# Mutating a nanobody against a Knr4/Smi1-like domain

A glutamate, surrounded by other acidic residues on a helix, marks this site on a Knr4/Smi1-like domain-containing protein. The binder was a 124-residue nanobody. Nothing was measured at the bench: all structures and binding effects here came from computation.

Target sequence: MNYSQVEQFIKENVEDDDFTGRISIEKINEIQESLNVKLPESYKWFLKNYGAGGIYGVDILGHGKVSPRVVTVTENYRNHYGLIDGIVVIEYVDEFSYCLDTNKMEGGECPVILWENQEDYGRTVADNFLYFFMEELEESKENWEEDEDWEDEE

Starting nanobody: QVQLVESGGSLVQPGGSLRLSCAASGRTFPLNAMGWFRQAPGKEREFVAAIRLRSRRTNYADSAKGRFTLSRDNTKNTVYLQMNSLKPDDTAVYYCAARITFRPEYPESTFEYWGQGTQVTVSS

Co-folded model of the target and the binder:
Amino acid sequence: MNYSQVEQFIKENVEDDDFTGRISIEKINEIQESLNVKLPESYKWFLKNYGAGGIYGVDILGHGKVSPRVVTVTENYRNHYGLIDGIVVIEYVDEFSYCLDTNKMEGGECPVILWENQEDYGRTVADNFLYFFMEELEESKENWEEDEDWEDEE
Amino acid sequence: QVQLVESGGSLVQPGGSLRLSCAASGRTFPLNAMGWFRQAPGKEREFVAAIRLRSRRTNYADSAKGRFTLSRDNTKNTVYLQMNSLKPDDTAVYYCAARITFRPEYPESTFEYWGQGTQVTVSS
Repeated sequence: MNYSQVEQFIKENVEDDDFTGRISIEKINEIQESLNVKLPESYKWFLKNYGAGGIYGVDILGHGKVSPRVVTVTENYRNHYGLIDGIVVIEYVDEFSYCLDTNKMEGGECPVILWENQEDYGRTVADNFLYFFMEELEESKENWEEDEDWEDEE
Repeated sequence: QVQLVESGGSLVQPGGSLRLSCAASGRTFPLNAMGWFRQAPGKEREFVAAIRLRSRRTNYADSAKGRFTLSRDNTKNTVYLQMNSLKPDDTAVYYCAARITFRPEYPESTFEYWGQGTQVTVSS
């Protein structure tokens, strides 16, 4: 799986307002400074090209049109839910969150983990953000098409 | 932790059918997939079938294709393995497994949660 495959998938499926839009390298640096982390290359690619959002109900935190939601959500988790430094919250899933574990950065990438309000950081769901993101999109597209006639909210 | 409870294992005659079920309970982690592995006496545990819970896509081992059907309950975290045209070679302990890990394939090592197993015996 590579960036071109994900870009093509998005190009073929995107609708208006699915993503907040490209952000500058300066904004990405501001996110890294605010959170005191180095972000993986694949998540920076997402920010540069898409900002925040997704399709088929996928909703990746990033930089909204006004504010960097990835920063404010991650800081809220640090302040109120005991999230340790180096973990970056990138998507809500019910009472859990998917997060980047930048404490395990290797070769410019880090794992995506499933996290809840506990001290367990070992629930790795993907080796890097790009694979995580493409899996989310593909699985959600198939589910979305199955439910299209009924428009279920979950 | 997720708890997996299998049921439906039994003694059946060759050519018979059996339906296994597996219910996931406890914490409702966003599971990526659930599936079935089996272990016959003296053999390694092997993949039988898996279903992606979000998309409902299924994959089957060659030994199961055309005879076994894996499905998911729309309202519960329960999966069913319908086994038809059973053969003596299908005799095994059948284990339900579940994972949160995103992988394109279903090696045993990608499954974090396991049931205790249910015995299926196919004998004349």

Numbering runs sequentially along each chain and follows no antibody scheme. The glutamate is target E139, flanked by E135, E136, E138, E142 and E146. In the starting model, the nanobody's CDR2 lay against this helix. CDR1 met target V93, F96 and L114, while CDR3 reached target V125, Y131 and F132. Each variant was compared with the parent sequence, the best design at that point.

## Variant 1: T101S

T101S in CDR3 was predicted to be neutral, and the parent sequence was kept. Threonine only grazed target T124 and V125, as did serine, so the missing methyl group apparently had little to do. Polar contacts shifted elsewhere, with no net benefit.

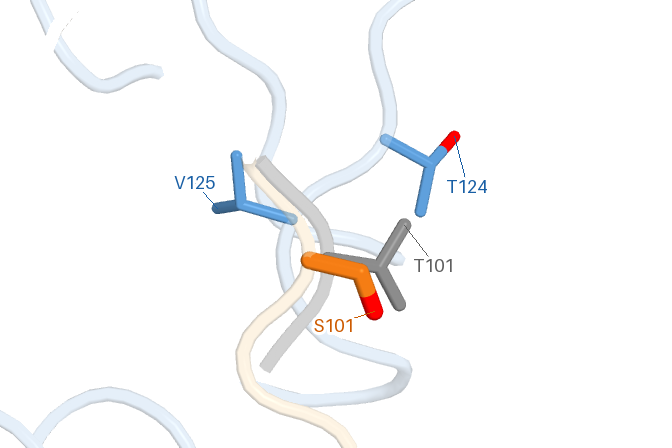
T101S beside target T124 and V125, with the old side chain in gray, the new one in orange and target residues in blue. Each close-up shows one of several predicted models, with close polar atoms joined by dashes; only those that persist from model to model count as bonds in the text.

## Variant 2: N32R

With N32R in CDR1, the design ranked lower. Asparagine had hydrogen-bonded to target E135, whereas arginine bonded to target Y98 and formed salt bridges with E136 and E139. However, binder S55 and R57 lost their bonds to E139. The new arginine may have competed for a glutamate that CDR2 already served.

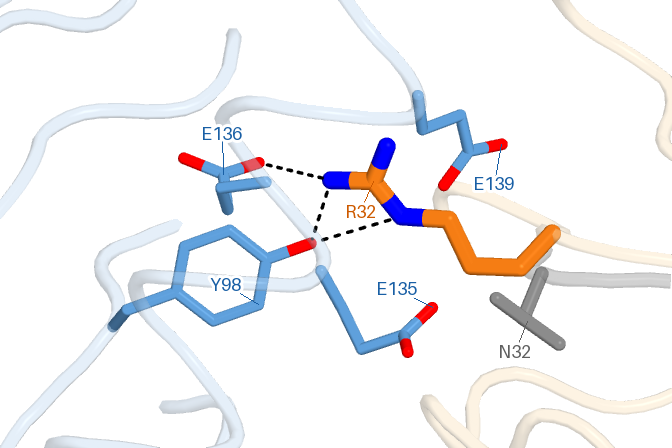
N32R with target Y98, E135, E136 and E139.

## Variant 3: F102L

F102L in CDR3 was expected to give a weaker binder. Phenylalanine had packed against target V125, Y131, F132 and E135. Leucine preserved the backbone pairing with V125 and added a backbone hydrogen bond to Y131, but packed only against F132 and E135. Reduced nonpolar contact may have been the cost in this setting.

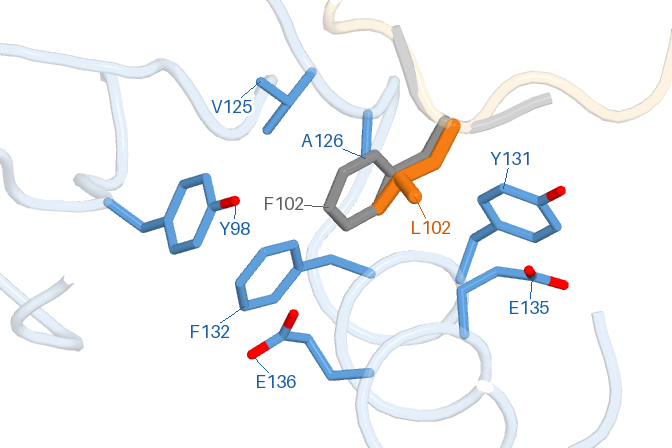
F102L among target V125, Y131, F132 and E135.

## Variant 4: F102I

F102I was predicted to be strongly deleterious. The variant could not be placed reliably on the target, so there were no new contacts to compare. Isoleucine branches right next to the main chain, which might have hindered the backbone pairing with target V125 that phenylalanine and leucine both allowed.

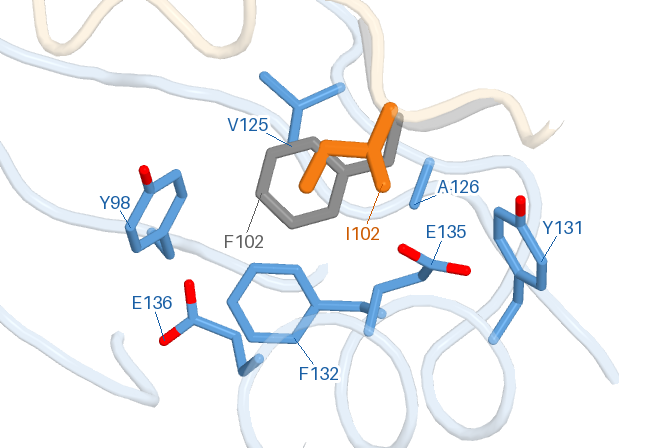
F102I with target V125, Y131, F132 and E135.

## Variant 5: R54H

The modelled interface deteriorated sharply with R54H in CDR2. Arginine had formed a salt bridge with target E136, hydrogen-bonded to S140 and lain against E139 and N143. With histidine, no trustworthy binding pose emerged. A shorter, mostly uncharged side chain probably could not supply the same reach and charge.

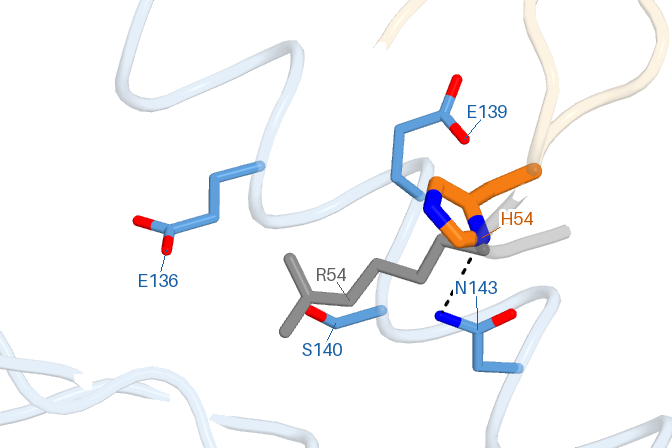
R54H with target E136, E139, S140 and N143.

## Variant 6: R27W

R27W in CDR1 ranked below the parent sequence. Arginine had paired with target E116, despite lying near the like charge of target R123. Tryptophan found no lasting contact, and binder F29 and P30 lost their packing on target F96 and V93, respectively. Trading charge for aromatic bulk seemed to unsettle the loop.

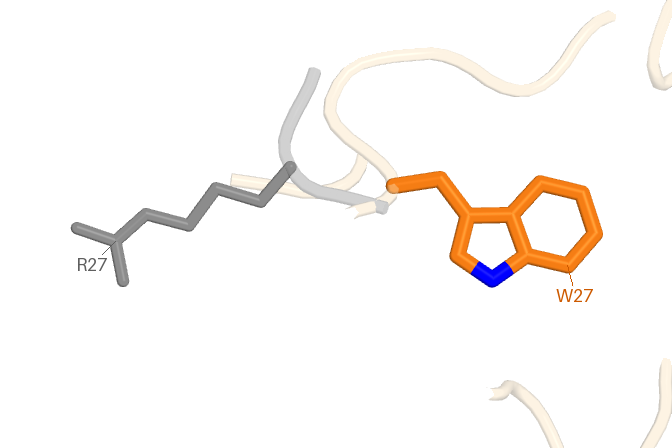
R27W, with the old binder superposed on the new pose and no target residue near enough to draw.

## Variant 7: F29G

F29G in CDR1 was predicted to be beneficial and became the parent sequence. Phenylalanine had rested on target F96 and R123, while glycine hardly reached F96. Binder R27 gained a salt bridge with target E95 as binder T28 lost its hydrogen bond there, and binder R54 gained packing on target S140. Removing the ring may have freed the loop to settle more favorably.

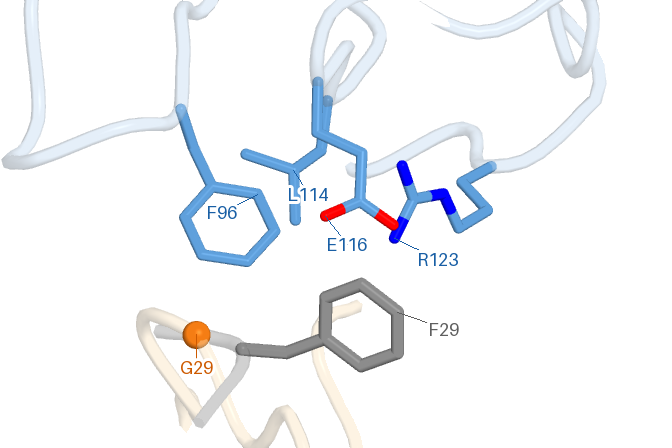
F29G near target F96, L114, E116 and R123.

## Variant 8: N32R

On the new parent sequence, N32R was expected to weaken binding. Arginine again exchanged the hydrogen bond to target E135 for salt bridges with E136 and E139. Binder R52, R54 and S55 each lost contact of some kind with E139. Both tests suggested that added charge here came at the expense of CDR2.

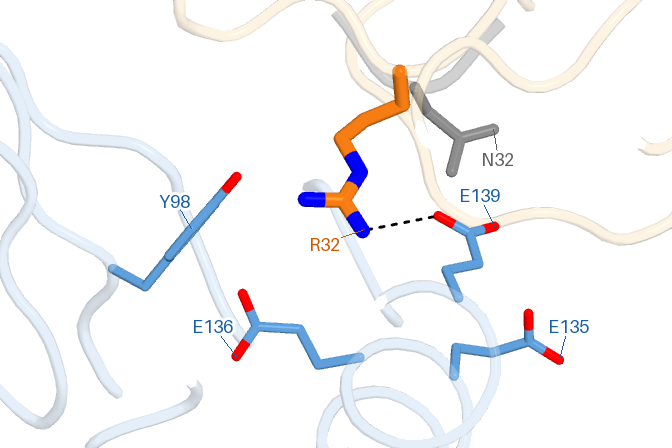
N32R alongside target Y98, E135, E136 and E139.

## Variant 9: P30V

P30V in CDR1 caused the modelled interface to deteriorate. Proline had packed against target V93, F96 and L114, and valine retained F96 and L114 but missed V93. Since valine is also nonpolar, the proline ring's shape or its restraint on the backbone may have been what mattered.

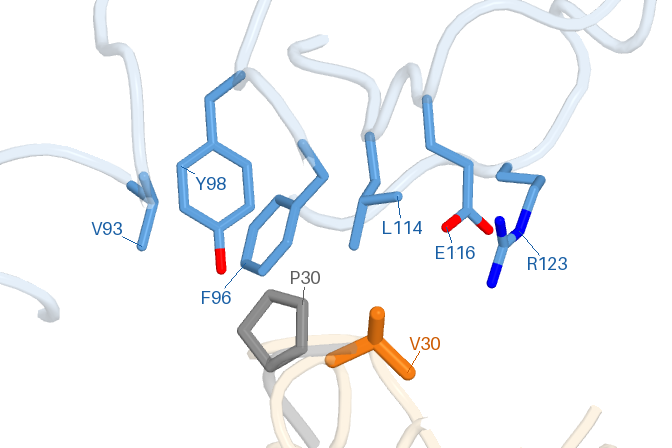
P30V against target V93, F96 and L114.

## Variant 10: P30N

P30N also ranked lower. Like valine, asparagine kept target F96 and L114 and lost V93, while bringing a polar amide to a nonpolar patch. Both replacements also cost binder N32 its hydrogen bond to target E135, consistent with proline helping to position the loop.

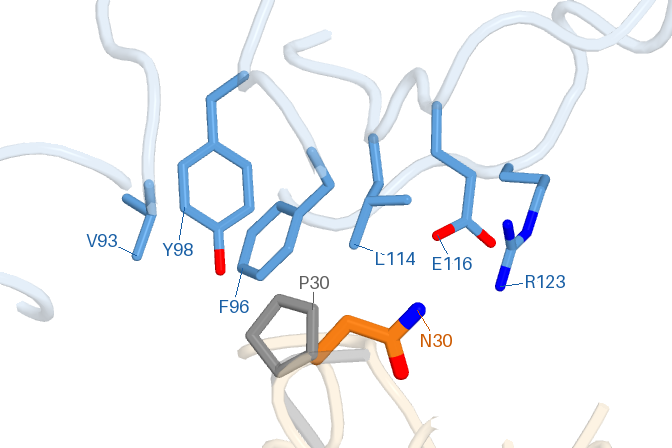
P30N against target V93, F96 and L114.

## Variant 11: R52K

R52K in CDR2 left the ranking essentially unchanged and was not carried forward. Arginine had formed salt bridges with target E135 and E139. Lysine kept the bridge to E135 and still packed on E139, suggesting that a long, positive side chain was sufficient.

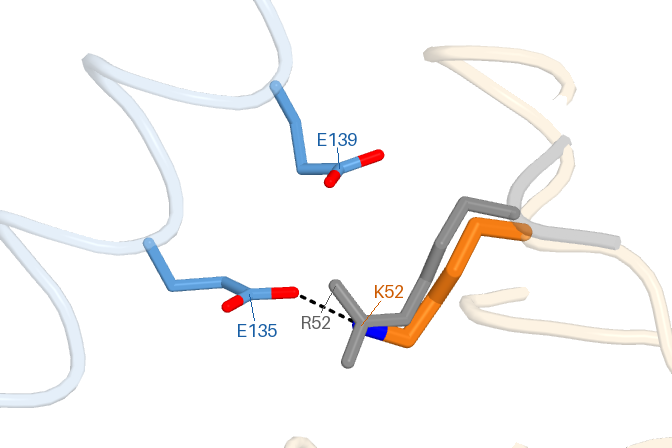
R52K with target E135 and E139.

## Variant 12: S55K

S55K in CDR2 was expected to yield a much weaker binder. Serine had fitted against target E139 and E142, hydrogen-bonding to E139 through both side chain and backbone. Lysine kept the packing and reached target E135 with a salt bridge, but lost the hydrogen bonds. Binder R52 also stopped packing on E139. The close fit of a small hydroxyl seemed worth more than extra charge.

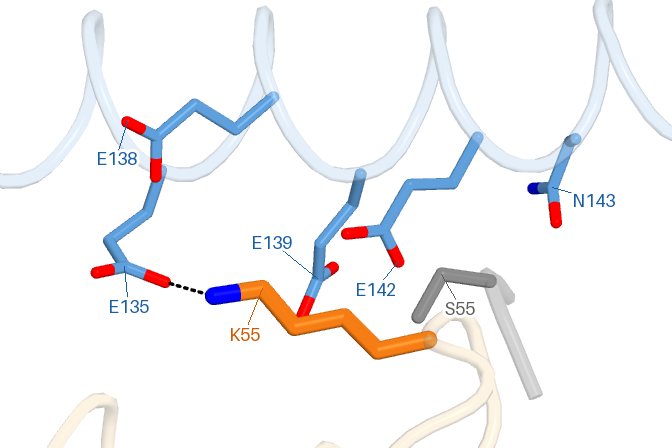
S55K with target E135, E139 and E142.

## Variant 13: R52H

R52H ranked far below the parent sequence. Histidine made neither of arginine's salt bridges, to target E135 or E139, and only brushed E139. Set beside the tolerated lysine, this pointed to a need for both length and positive charge at position 52.

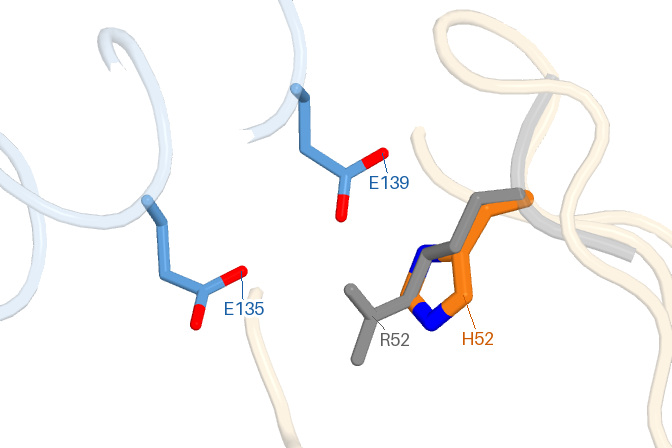
R52H with target E135 and E139.

## Variant 14: F102L

F102L, now combined with F29G, was expected to be a stronger binder and became the parent sequence. Leucine again kept the backbone pairing with target V125 and traded packing on Y131 for a backbone hydrogen bond. This time it packed on V125 as well as F132 and E135. In the binder framework, R72 gained a salt bridge with target E146, and K76 a hydrogen bond to N143.

Only F29G distinguished this design from variant 3. It may have let the nanobody sit in a way that suited leucine.

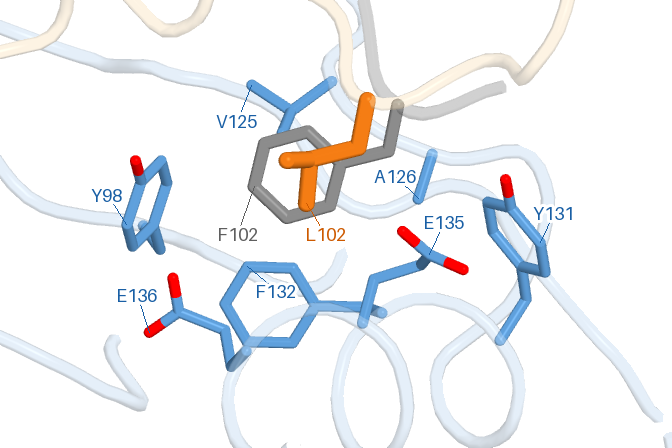
F102L among target V125, Y131, F132 and E135.

## Variant 15: S55G

S55G was predicted to be deleterious. Glycine lost serine's hydrogen bonds to target E139 and most of its contact with E139 and E142. Nearby, binder R54 lost its hydrogen bond to target S140, and R56 its salt bridge with E146. As both lysine and glycine fell short, serine's hydroxyl probably helped seat CDR2 on the helix.

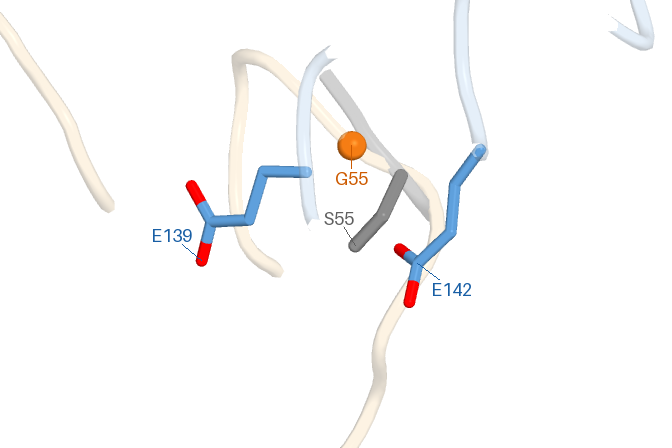
S55G beside target E139 and E142.

## Variant 16: R57S

The modelled interface deteriorated with R57S in CDR2. In this parent sequence, arginine only skimmed target E138, E139 and E142, and serine made no consistent contact. Direct contacts explained little, although longer-range attraction to the glutamates may have been lost. The salt bridge between binder R72 and target E146 also disappeared.

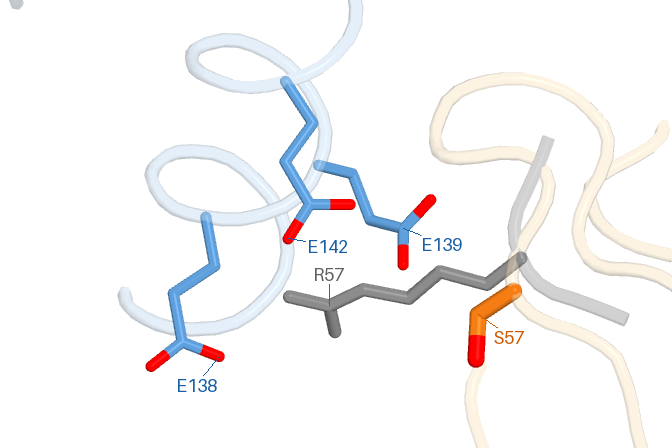
R57S near target E138, E139 and E142.

## Variant 17: T101S

Added to F29G and F102L, T101S ranked higher and was kept. Threonine in this parent sequence had hydrogen-bonded to the backbone of target V125, whereas serine only lightly touched T124 and V125. The contacts did not explain the gain, or why the same mutation had been neutral earlier.

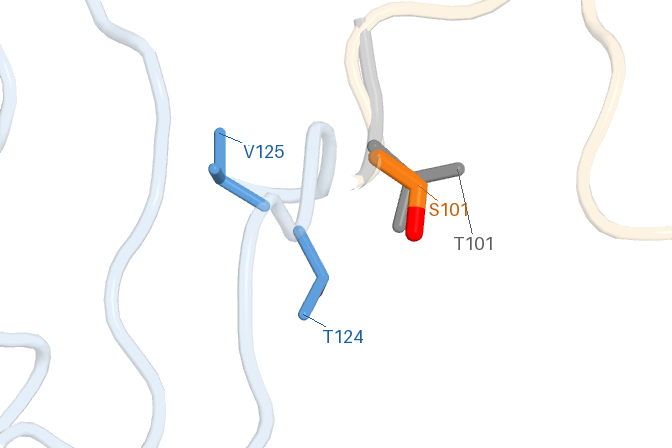
T101S beside target T124 and V125.

## The resulting design

The best design carried F29G, T101S and F102L. It ranked far above the starting nanobody, and its interface was predicted with confidence.

Final nanobody: QVQLVESGGSLVQPGGSLRLSCAASGRTGPLNAMGWFRQAPGKEREFVAAIRLRSRRTNYADSAKGRFTLSRDNTKNTVYLQMNSLKPDDTAVYYCAARISLRPEYPESTFEYWGQGTQVTVSS

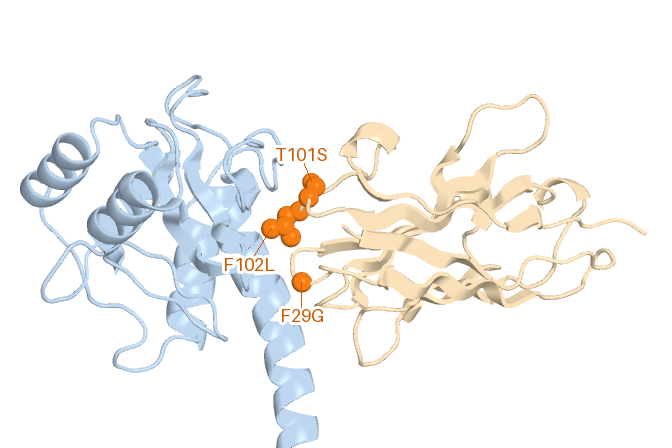
The final complex, with the target in pale blue, the binder in pale orange and the side chains that differ from the start as orange spheres.

## What the predictions favor against this target

Along the acidic helix, the predictions favored long, positive side chains at particular binder positions: arginine or lysine at 52 for target E135, arginine at 54 for E136, and arginine at 57 near E138 and E139. Among them, position 55 did best as a small serine hydrogen-bonded to E139. Binder R56, R72 and K76 extended the final interface to target N143 and E146, though they were never varied.

In CDR1, the preferred residues were R27 facing target E95 and E116, glycine at 29, P30 on the nonpolar patch of F96 and L114, and the neutral N32. In CDR3, position 102 called for a hydrophobic side chain that allowed backbone pairing with target V125 while packing on F132 and E135. Leucine was preferred there once G29 was present, and serine at 101 once both were. The untested binder residues I100, R103 and P104 added contacts with target L114, D127 and Y131, respectively.

The predictions argued against histidine at 52 or 54, isoleucine at 102, tryptophan at 27, and the replacements tried for P30, S55 and R57. Above all, they discouraged adding positive charge simply because the target is acidic: arginine at 32 and lysine at 55 both made new salt bridges, yet disturbed contacts with target E139 and ranked lower.